Reading a nanobody interface on a STAS domain protein

The target is a STAS domain-containing protein from Flavobacteriaceae: MALQVKIQNQMLEVLGELTSENTLILKDHLDNFLNEFDNIILNLENVTVLEESSAITMEQMYLEYIQNRKGIQIIGKQNQHIAGVMKQTKTSYILCNDRV

The starting nanobody is: QVQLQESGGGLVQTGGSLRLSCKASGRTSDIIAVAWSRQAPGKQREFVASIAWEYGFPYYSGSVKGRFTVSRDNAKETVYLQMNDLKPEDSAVYYCAANNGFVSLYSDEGYEYWGRGTQVTVSS

Backbone model:
């Protein structure tokens, strides 16, 4: 299951479904990117399905990046497709206001 | 809007090296990513490597990681695929592809503009 993205202007936009498998691919990419660059915006506004395990993985990587002083901002507050899962998993707090 | 032309293919012995080039022309300022894919006779096209245009950040399939290097020229508009330690299973037509929007990581899905391909043949 291929991860669909657009990478421009230090923003990584994700399109489609975030499953447990492809979320690990996304995490590996973000780890490698943030080893070479200081900041990235992860944009979830185009995500259509978010699995519960993916929300938990994203929370874990967000906290890890903040702890290690990596500059990550995650946007997606206006995306109704992910709001319920993130509320249920109590991970909505990792989302910030739109930053372009 | 974007035209791509591959070059650098040819015949090489097992263990040898080749460097492929992908020259982009047209509206190249809008390119987000460039990928290399390959197709052997009777097989489906498979992803080889890609590079994020703006940052030069590379992605590789497992089959070529450590042997192939994708890079972008500082003059821009040309992407290279350096292929080292070539094996007979690397024989294929190699295509470059580009897109201005969403692309798949580690896959050639989502690429809109494709070159005509260049043949790479690795002999035993």
């Amino acid at each position: 299951m291929a991860l669909q993205v657009k990478i421009q202007n230090q923003m990584l936009e994700v399109l489609g479904e975030l499953t447990s498998e492809n979320t690990l691919i996304l995490k590996d990419h973000l780890d490698n990117f943030l080893n070479e660059f200081d900041n990235i915006i992860l944009n979830l506004e185009n995500v259509t399905v978010l699995e519960e395990s993916s929300a938990i993985t994203m929370e874990q990587m967000y906290l890890e990046y903040i702890q290690n002083r990596k500059g990550i901002q995650i946007i997606g507050k206006q995306n109704q497709h992910i709001a319920g899962v993130m509320k249920q998993t109590k991970t909505s707090y990792i989302l910030c206001n739109d930053r372009v | 809007q974007v035209q791509l032309q591959e070059s650098g293919g040819g015949l090489v012995q097992t263990g040898g090296s080749l460097r492929l080039s992908c020259k982009a022309s047209g509206r190249t300022s809008d390119i987000i990513a460039v990928a290399w894919s390959r197709q052997a006779p009777g097989k489906q096209r498979e992803f080889v490597a890609s590079i994020a245009w703006e940052y030069g950040f590379p992605y590789y399939s497992g089959s070529v990681k450590g042997r192939f290097t994708v890079s972008r020229d500082n003059a821009k508009e040309t992407v290279y695929l350096q292929m080292n330690d070539l094996k007979p299973e690397d024989s294929a037509v190699y295509y470059c592809a580009a897109n201005n929007g969403f692309v798949s990581l580690y896959s050639d899905e989502g690429y809109e503009y494709w070159g005509r391909g260049t043949q790479v043949t690795v002999s035993s």

The site spans target strands from Gln4 to Gln8 and Glu13 to Leu15, neighbouring loops, and a helical face from Ile25 to Glu36. All three nanobody CDR loops reach it. Residues are numbered sequentially along each chain, not by an antibody scheme.

Every structure and effect described here comes from computational prediction, and nothing has been measured. Each candidate carries substitutions in the nanobody and is compared with the parent sequence, the best design up to that point.

What happens when Tyr55→Thr, Gly101→Ala and Ser107→Met are made together? The candidate underperforms in silico and cannot be placed reliably on the target. In the parent, Tyr55 of CDR2 lies against target Ile7, Gln10, Phe33 and Phe37 and hydrogen-bonds to the Gln10 backbone, while the two CDR3 positions only graze the surface. Threonine probably covers this largely hydrophobic patch poorly, though any of the substitutions could be responsible.

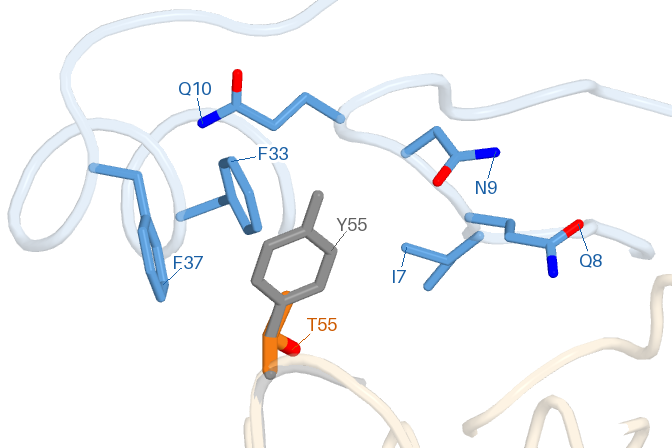
Tyr55→Thr overlaid near target Ile7, Gln10, Phe33 and Phe37, with the old side chain gray, the new one orange and target residues blue. Each close-up shows one of several predicted models, with close polar atoms joined by dashes; the text counts only contacts that most of the models share.

Does Thr28→Ile in CDR1 make a difference? Computed binding stays about level. Neither side chain keeps in contact with the target, so the added hydrophobic surface seems to have no partner. The parent is kept.

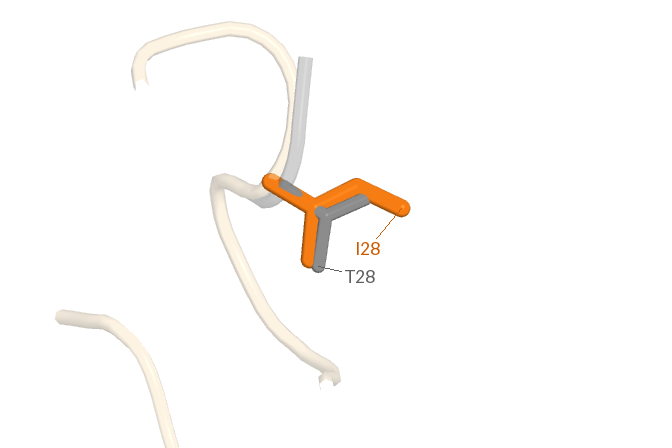
Thr28→Ile, with no target residue near enough to draw.

How does Leu105→Val in CDR3 fare? It is predicted to bind worse. Leu105 rests against target Leu3, Val5 and His29 and forms a backbone hydrogen bond with Leu3. The valine candidate has no dependable pose, but the shorter side chain may fit this spot less well.

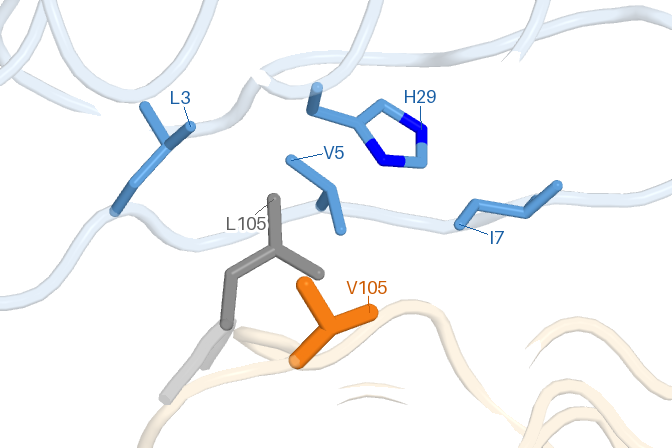
Leu105→Val overlaid near target Leu3, Val5 and His29.

What about Phe102→Ser, in the same loop? Computed binding goes down, and the binding position becomes uncertain. The phenylalanine ring spreads over target Val5, Lys6, Glu13 and Leu15. Even charged residues offer carbon chains for a ring to lie on, and serine is probably too small and polar to use them.

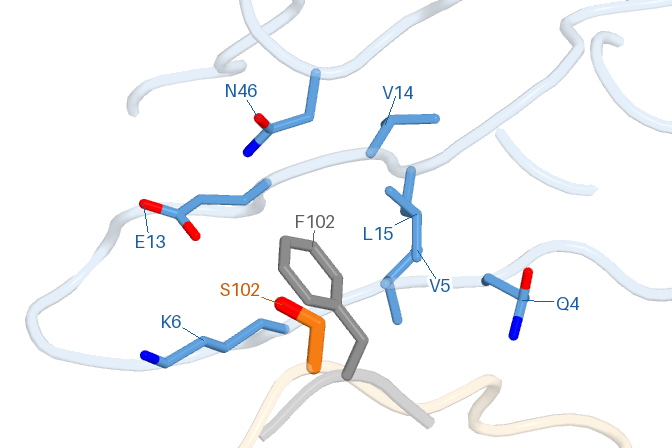
Phe102→Ser overlaid near target Val5, Lys6, Glu13 and Leu15.

Next door, what does Val103→Leu do? The candidate ranks about the same and is not adopted. Leucine keeps the backbone hydrogen bond to target Val5 and adds packing there. Phe102 trades target Val5 for Gln4, however, while Ile32 leaves target Lys6 and Glu54 loses its bond to the target Asn9 backbone. Gains and losses may cancel.

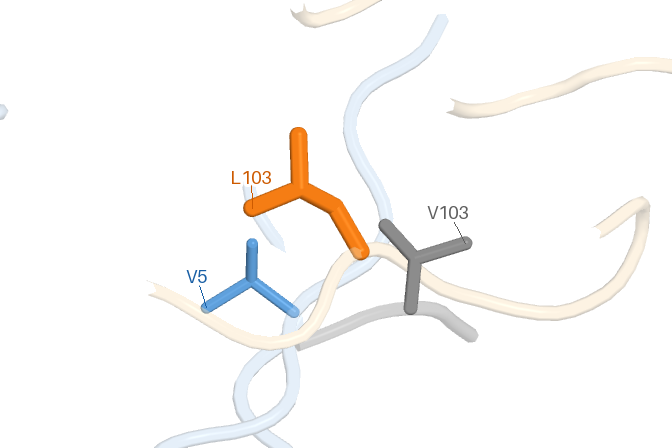
Val103→Leu beside target Val5.

Does Glu109→Asp in CDR3 matter? Predicted binding hardly moves, so the parent stays. Glutamate only brushes target Ala2, and the shorter aspartate keeps the charge without any lasting contact.

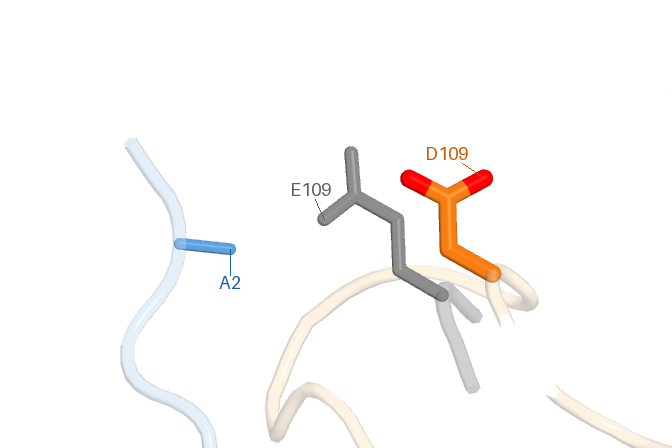
Glu109→Asp near target Ala2.

What follows from Tyr55→Asp, Phe102→Arg and Ser104→Asp together? The combination is predicted to impair binding and yields no trustworthy pose. Charges replace both well-packed aromatic rings, along with a serine that skims target Ala2, Leu3 and Gln4. Losing the rings is a plausible cause, but the effects cannot be separated.

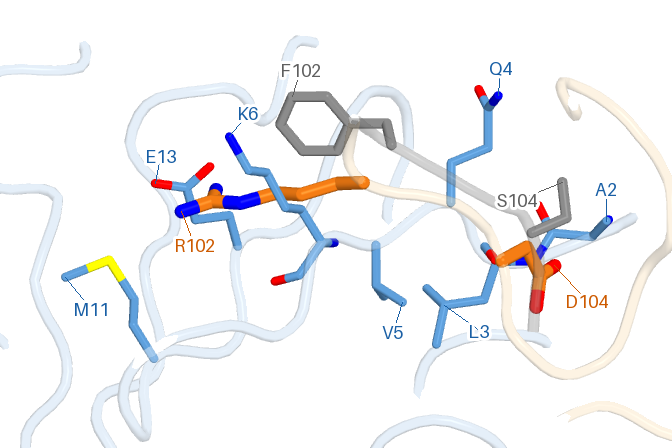
Phe102→Arg and Ser104→Asp overlaid near target Leu3, Gln4, Val5, Lys6 and Glu13.

How does Tyr59→Thr in CDR2 compare? It outperforms the parent in silico. Tyrosine both lies against target His29 and hydrogen-bonds to it, whereas threonine, which also has a hydroxyl, makes only glancing contact. The contacts do not explain the gain. This candidate becomes the parent sequence.

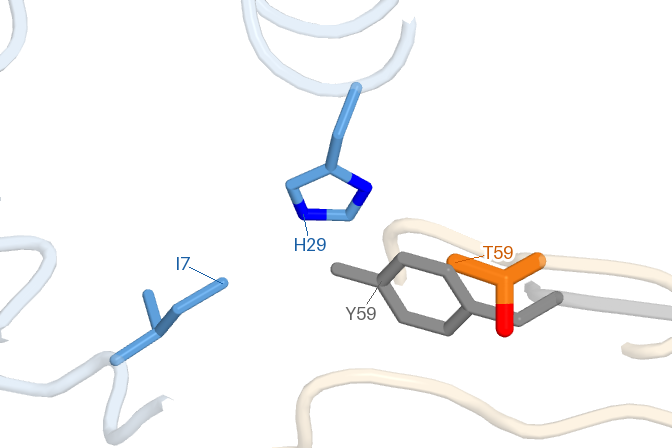
Tyr59→Thr near target Ile7 and His29.

What is the effect of Leu105→Gln? The candidate ranks far worse, with no reliable placement. Glutamine brings a polar amide to where leucine meets target Leu3, Val5 and His29. Since nonpolar valine also falls short, both shape and hydrophobicity probably matter.

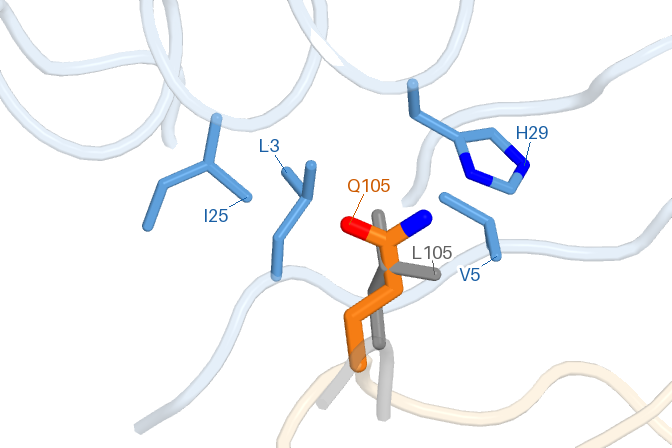
Leu105→Gln overlaid near target Leu3, Val5, Ile25 and His29.

And Ile32→Thr in CDR1? Computed binding goes up sharply. Isoleucine touches target Lys6 and Gln8, while the smaller, more polar threonine settles along Val5, Lys6 and Ile7. Elsewhere, Glu54 takes over from Phe57 against target Phe33 and Phe37, Tyr55 gains a hydrogen bond to target His29, and Leu105 loses its backbone bond to target Leu3. Less bulk may let the nanobody seat itself differently on the strand. Thr32 is carried forward, alongside Thr59.

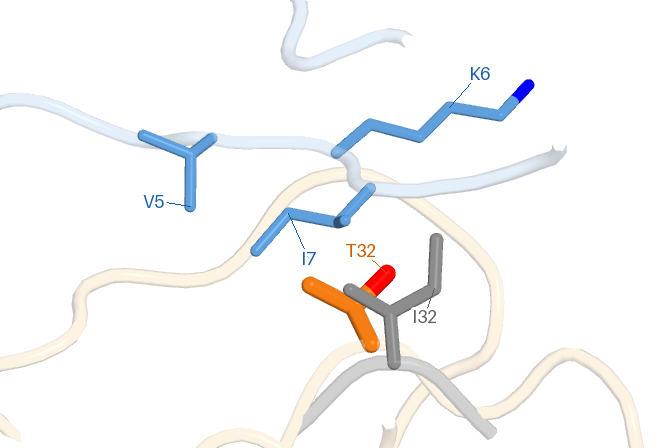
Ile32→Thr overlaid near target Val5, Lys6 and Ile7.

Where do Tyr55→Arg, Thr59→Ile and Gly110→Ser lead? This candidate is predicted to bind far worse, and its pose is unresolved. In the current parent, Tyr55 contacts target Ile7, His29, Asn32 and Phe33, both Tyr55 and Thr59 hydrogen-bond to His29, and Gly110 grazes target Gln4. Arginine puts a charge in place of the ring and isoleucine removes a hydroxyl. Either could hurt, but no substitution is isolated.

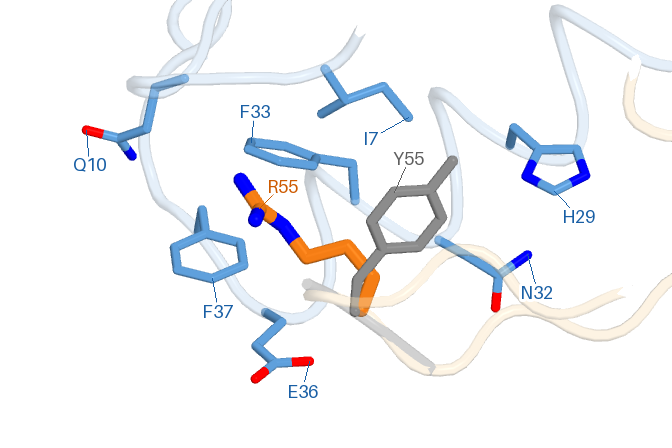
Tyr55→Arg overlaid near target Ile7, His29, Asn32 and Phe33.

What does Leu105→Ile, a swap between isomers, do? Computed binding goes down steeply. Isoleucine keeps leucine's contacts with target Val5 and His29 and adds Ile25, but Thr59 loses its hydrogen bond to His29. Branching nearer the backbone may disturb the fit around that histidine. With valine and glutamine also ranking worse, the position seems to need leucine's particular shape.

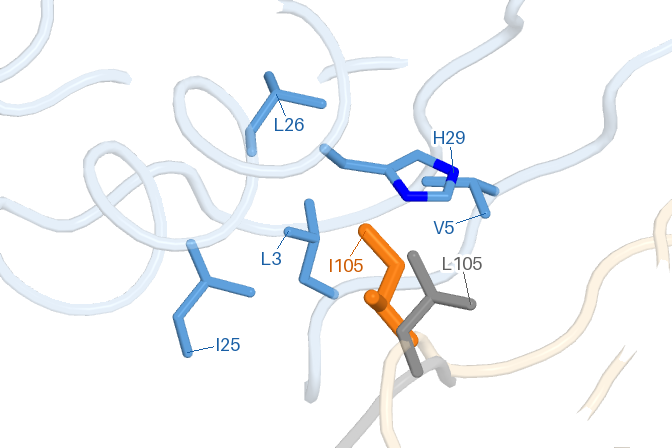
Leu105→Ile near target Val5, Ile25 and His29.

How does Ala52→Glu in CDR2 turn out? It ranks worse. Alanine scarcely reaches target His29, while glutamate extends to Ile7. Thr32 loses target Val5 and Ile7 and Glu54 loses target Phe33, although Glu54, Tyr55 and Phe57 gain contacts with target Asn9, Phe37 and Phe33 respectively. A long, charged side chain beside hydrophobic Ile7 may displace Thr32 from the strand.

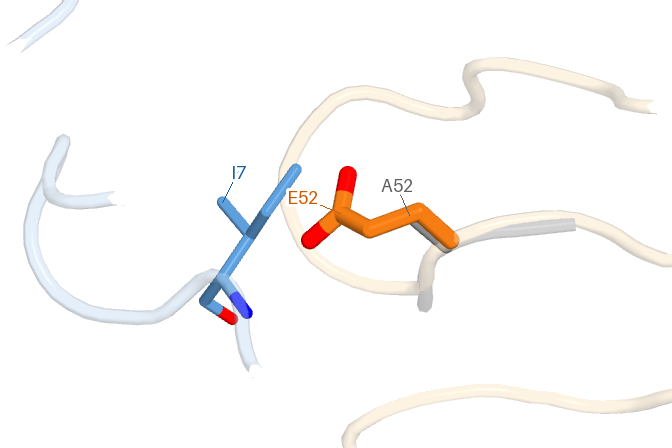
Ala52→Glu overlaid near target Ile7.

What comes of combining Ile31→Leu, Ala52→Pro and Thr59→Tyr? The set is predicted to improve binding. Leu31 in CDR1 lightly touches target Ile7, where isoleucine had no regular contact, and Pro52 stays clear of the target. The restored Tyr59 lies against target His29 and hydrogen-bonds to both His29 and Asn32, whereas threonine bonded only to His29.

Meanwhile Glu54 gains target Gln8 and Asn9 but loses Phe37, Thr32 leaves target Val5, and Tyr55 gives up its bond to target His29. Tyrosine may suit these new surroundings better than the original ones, though the credit cannot be divided. All three substitutions enter the parent sequence.

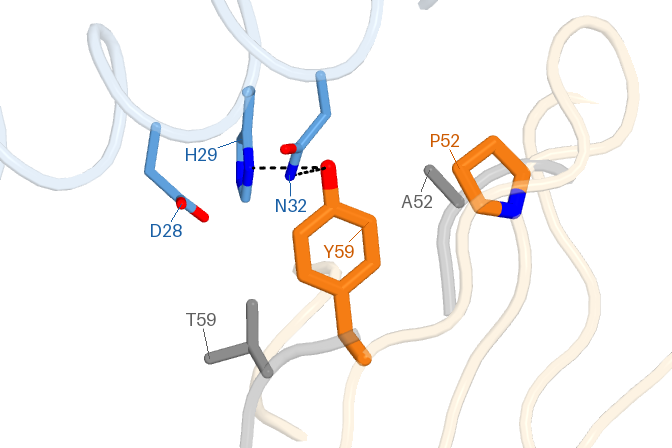
Thr59→Tyr and Ala52→Pro near target Asp28, His29 and Asn32.

What happens with Tyr59→Phe? It underperforms in silico by a wide margin. The ring still meets target His29, but the hydrogen bonds to His29 and Asn32 vanish. Glu54 also loses packing against target Asn9 and Phe33, and Tyr55 against target Asn32. Since only the hydroxyl is removed, that group appears to help anchor CDR2 to the helix.

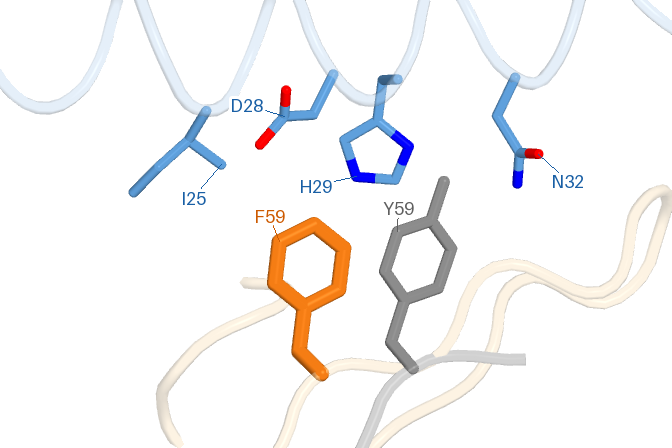
Tyr59→Phe near target Asp28, His29 and Asn32.

And Tyr59→Leu? This candidate is predicted to bind far worse. Leucine touches target His29 but cannot replace the hydrogen bonds. In CDR1, Asp30 loses its backbone bond to target Gln8 and Thr32 slides from target Ile7 to Gln8, a residue that Glu54 no longer contacts. The favored residues at 59, threonine and tyrosine, share a hydroxyl, which suggests that packing alone is not enough.

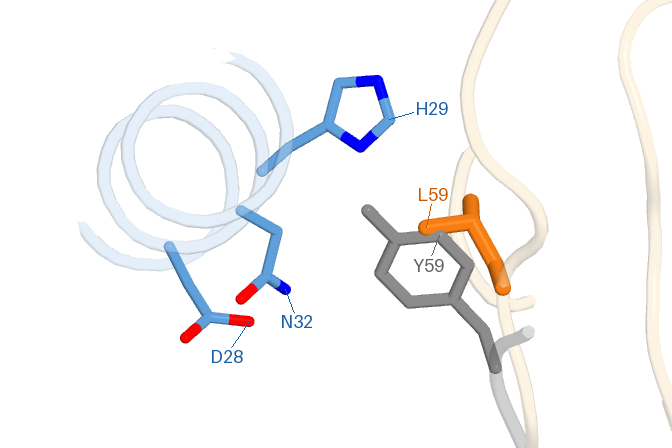
Tyr59→Leu near target Asp28, His29 and Asn32.

The best design overall differs from the start by Ile31→Leu, Ile32→Thr and Ala52→Pro, with tyrosine back at 59. It ranks far better than the starting nanobody, and its interface is predicted with confidence.

Its sequence is: QVQLQESGGGLVQTGGSLRLSCKASGRTSDLTAVAWSRQAPGKQREFVASIPWEYGFPYYSGSVKGRFTVSRDNAKETVYLQMNDLKPEDSAVYYCAANNGFVSLYSDEGYEYWGRGTQVTVSS

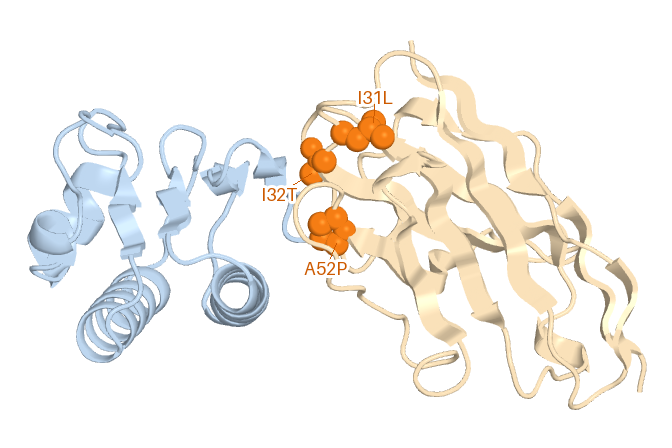
The final complex, with the target pale blue, the nanobody pale orange and side chains that differ from the start as orange spheres.

What, then, does this target want? Along the strands, the predictions favor a small threonine at nanobody position 32 against target Lys6 and Ile7, a broad ring at 102 spanning target Gln4 to Lys6 and Glu13 to Leu15, and a backbone hydrogen bond from 103, valine or leucine, to target Val5. Nanobody Asp30, Asn100 and Glu54 add hydrogen bonds along target Gln8 to Gln10, though these positions are never varied.

Toward the helix, the predictions favor leucine at 105 against target Val5 and His29, and a hydroxyl at 59, which in the final design is a tyrosine bonding to target His29 and Asn32. Tyr55 covers target Ile7, Phe33 and Phe37 and seems worth keeping, although it is only replaced in combinations. The predictions disfavor serine at 102, valine, isoleucine or glutamine at 105, purely hydrophobic side chains at 59 and glutamate at 52, while the substitutions tried at peripheral positions 28 and 109 change little.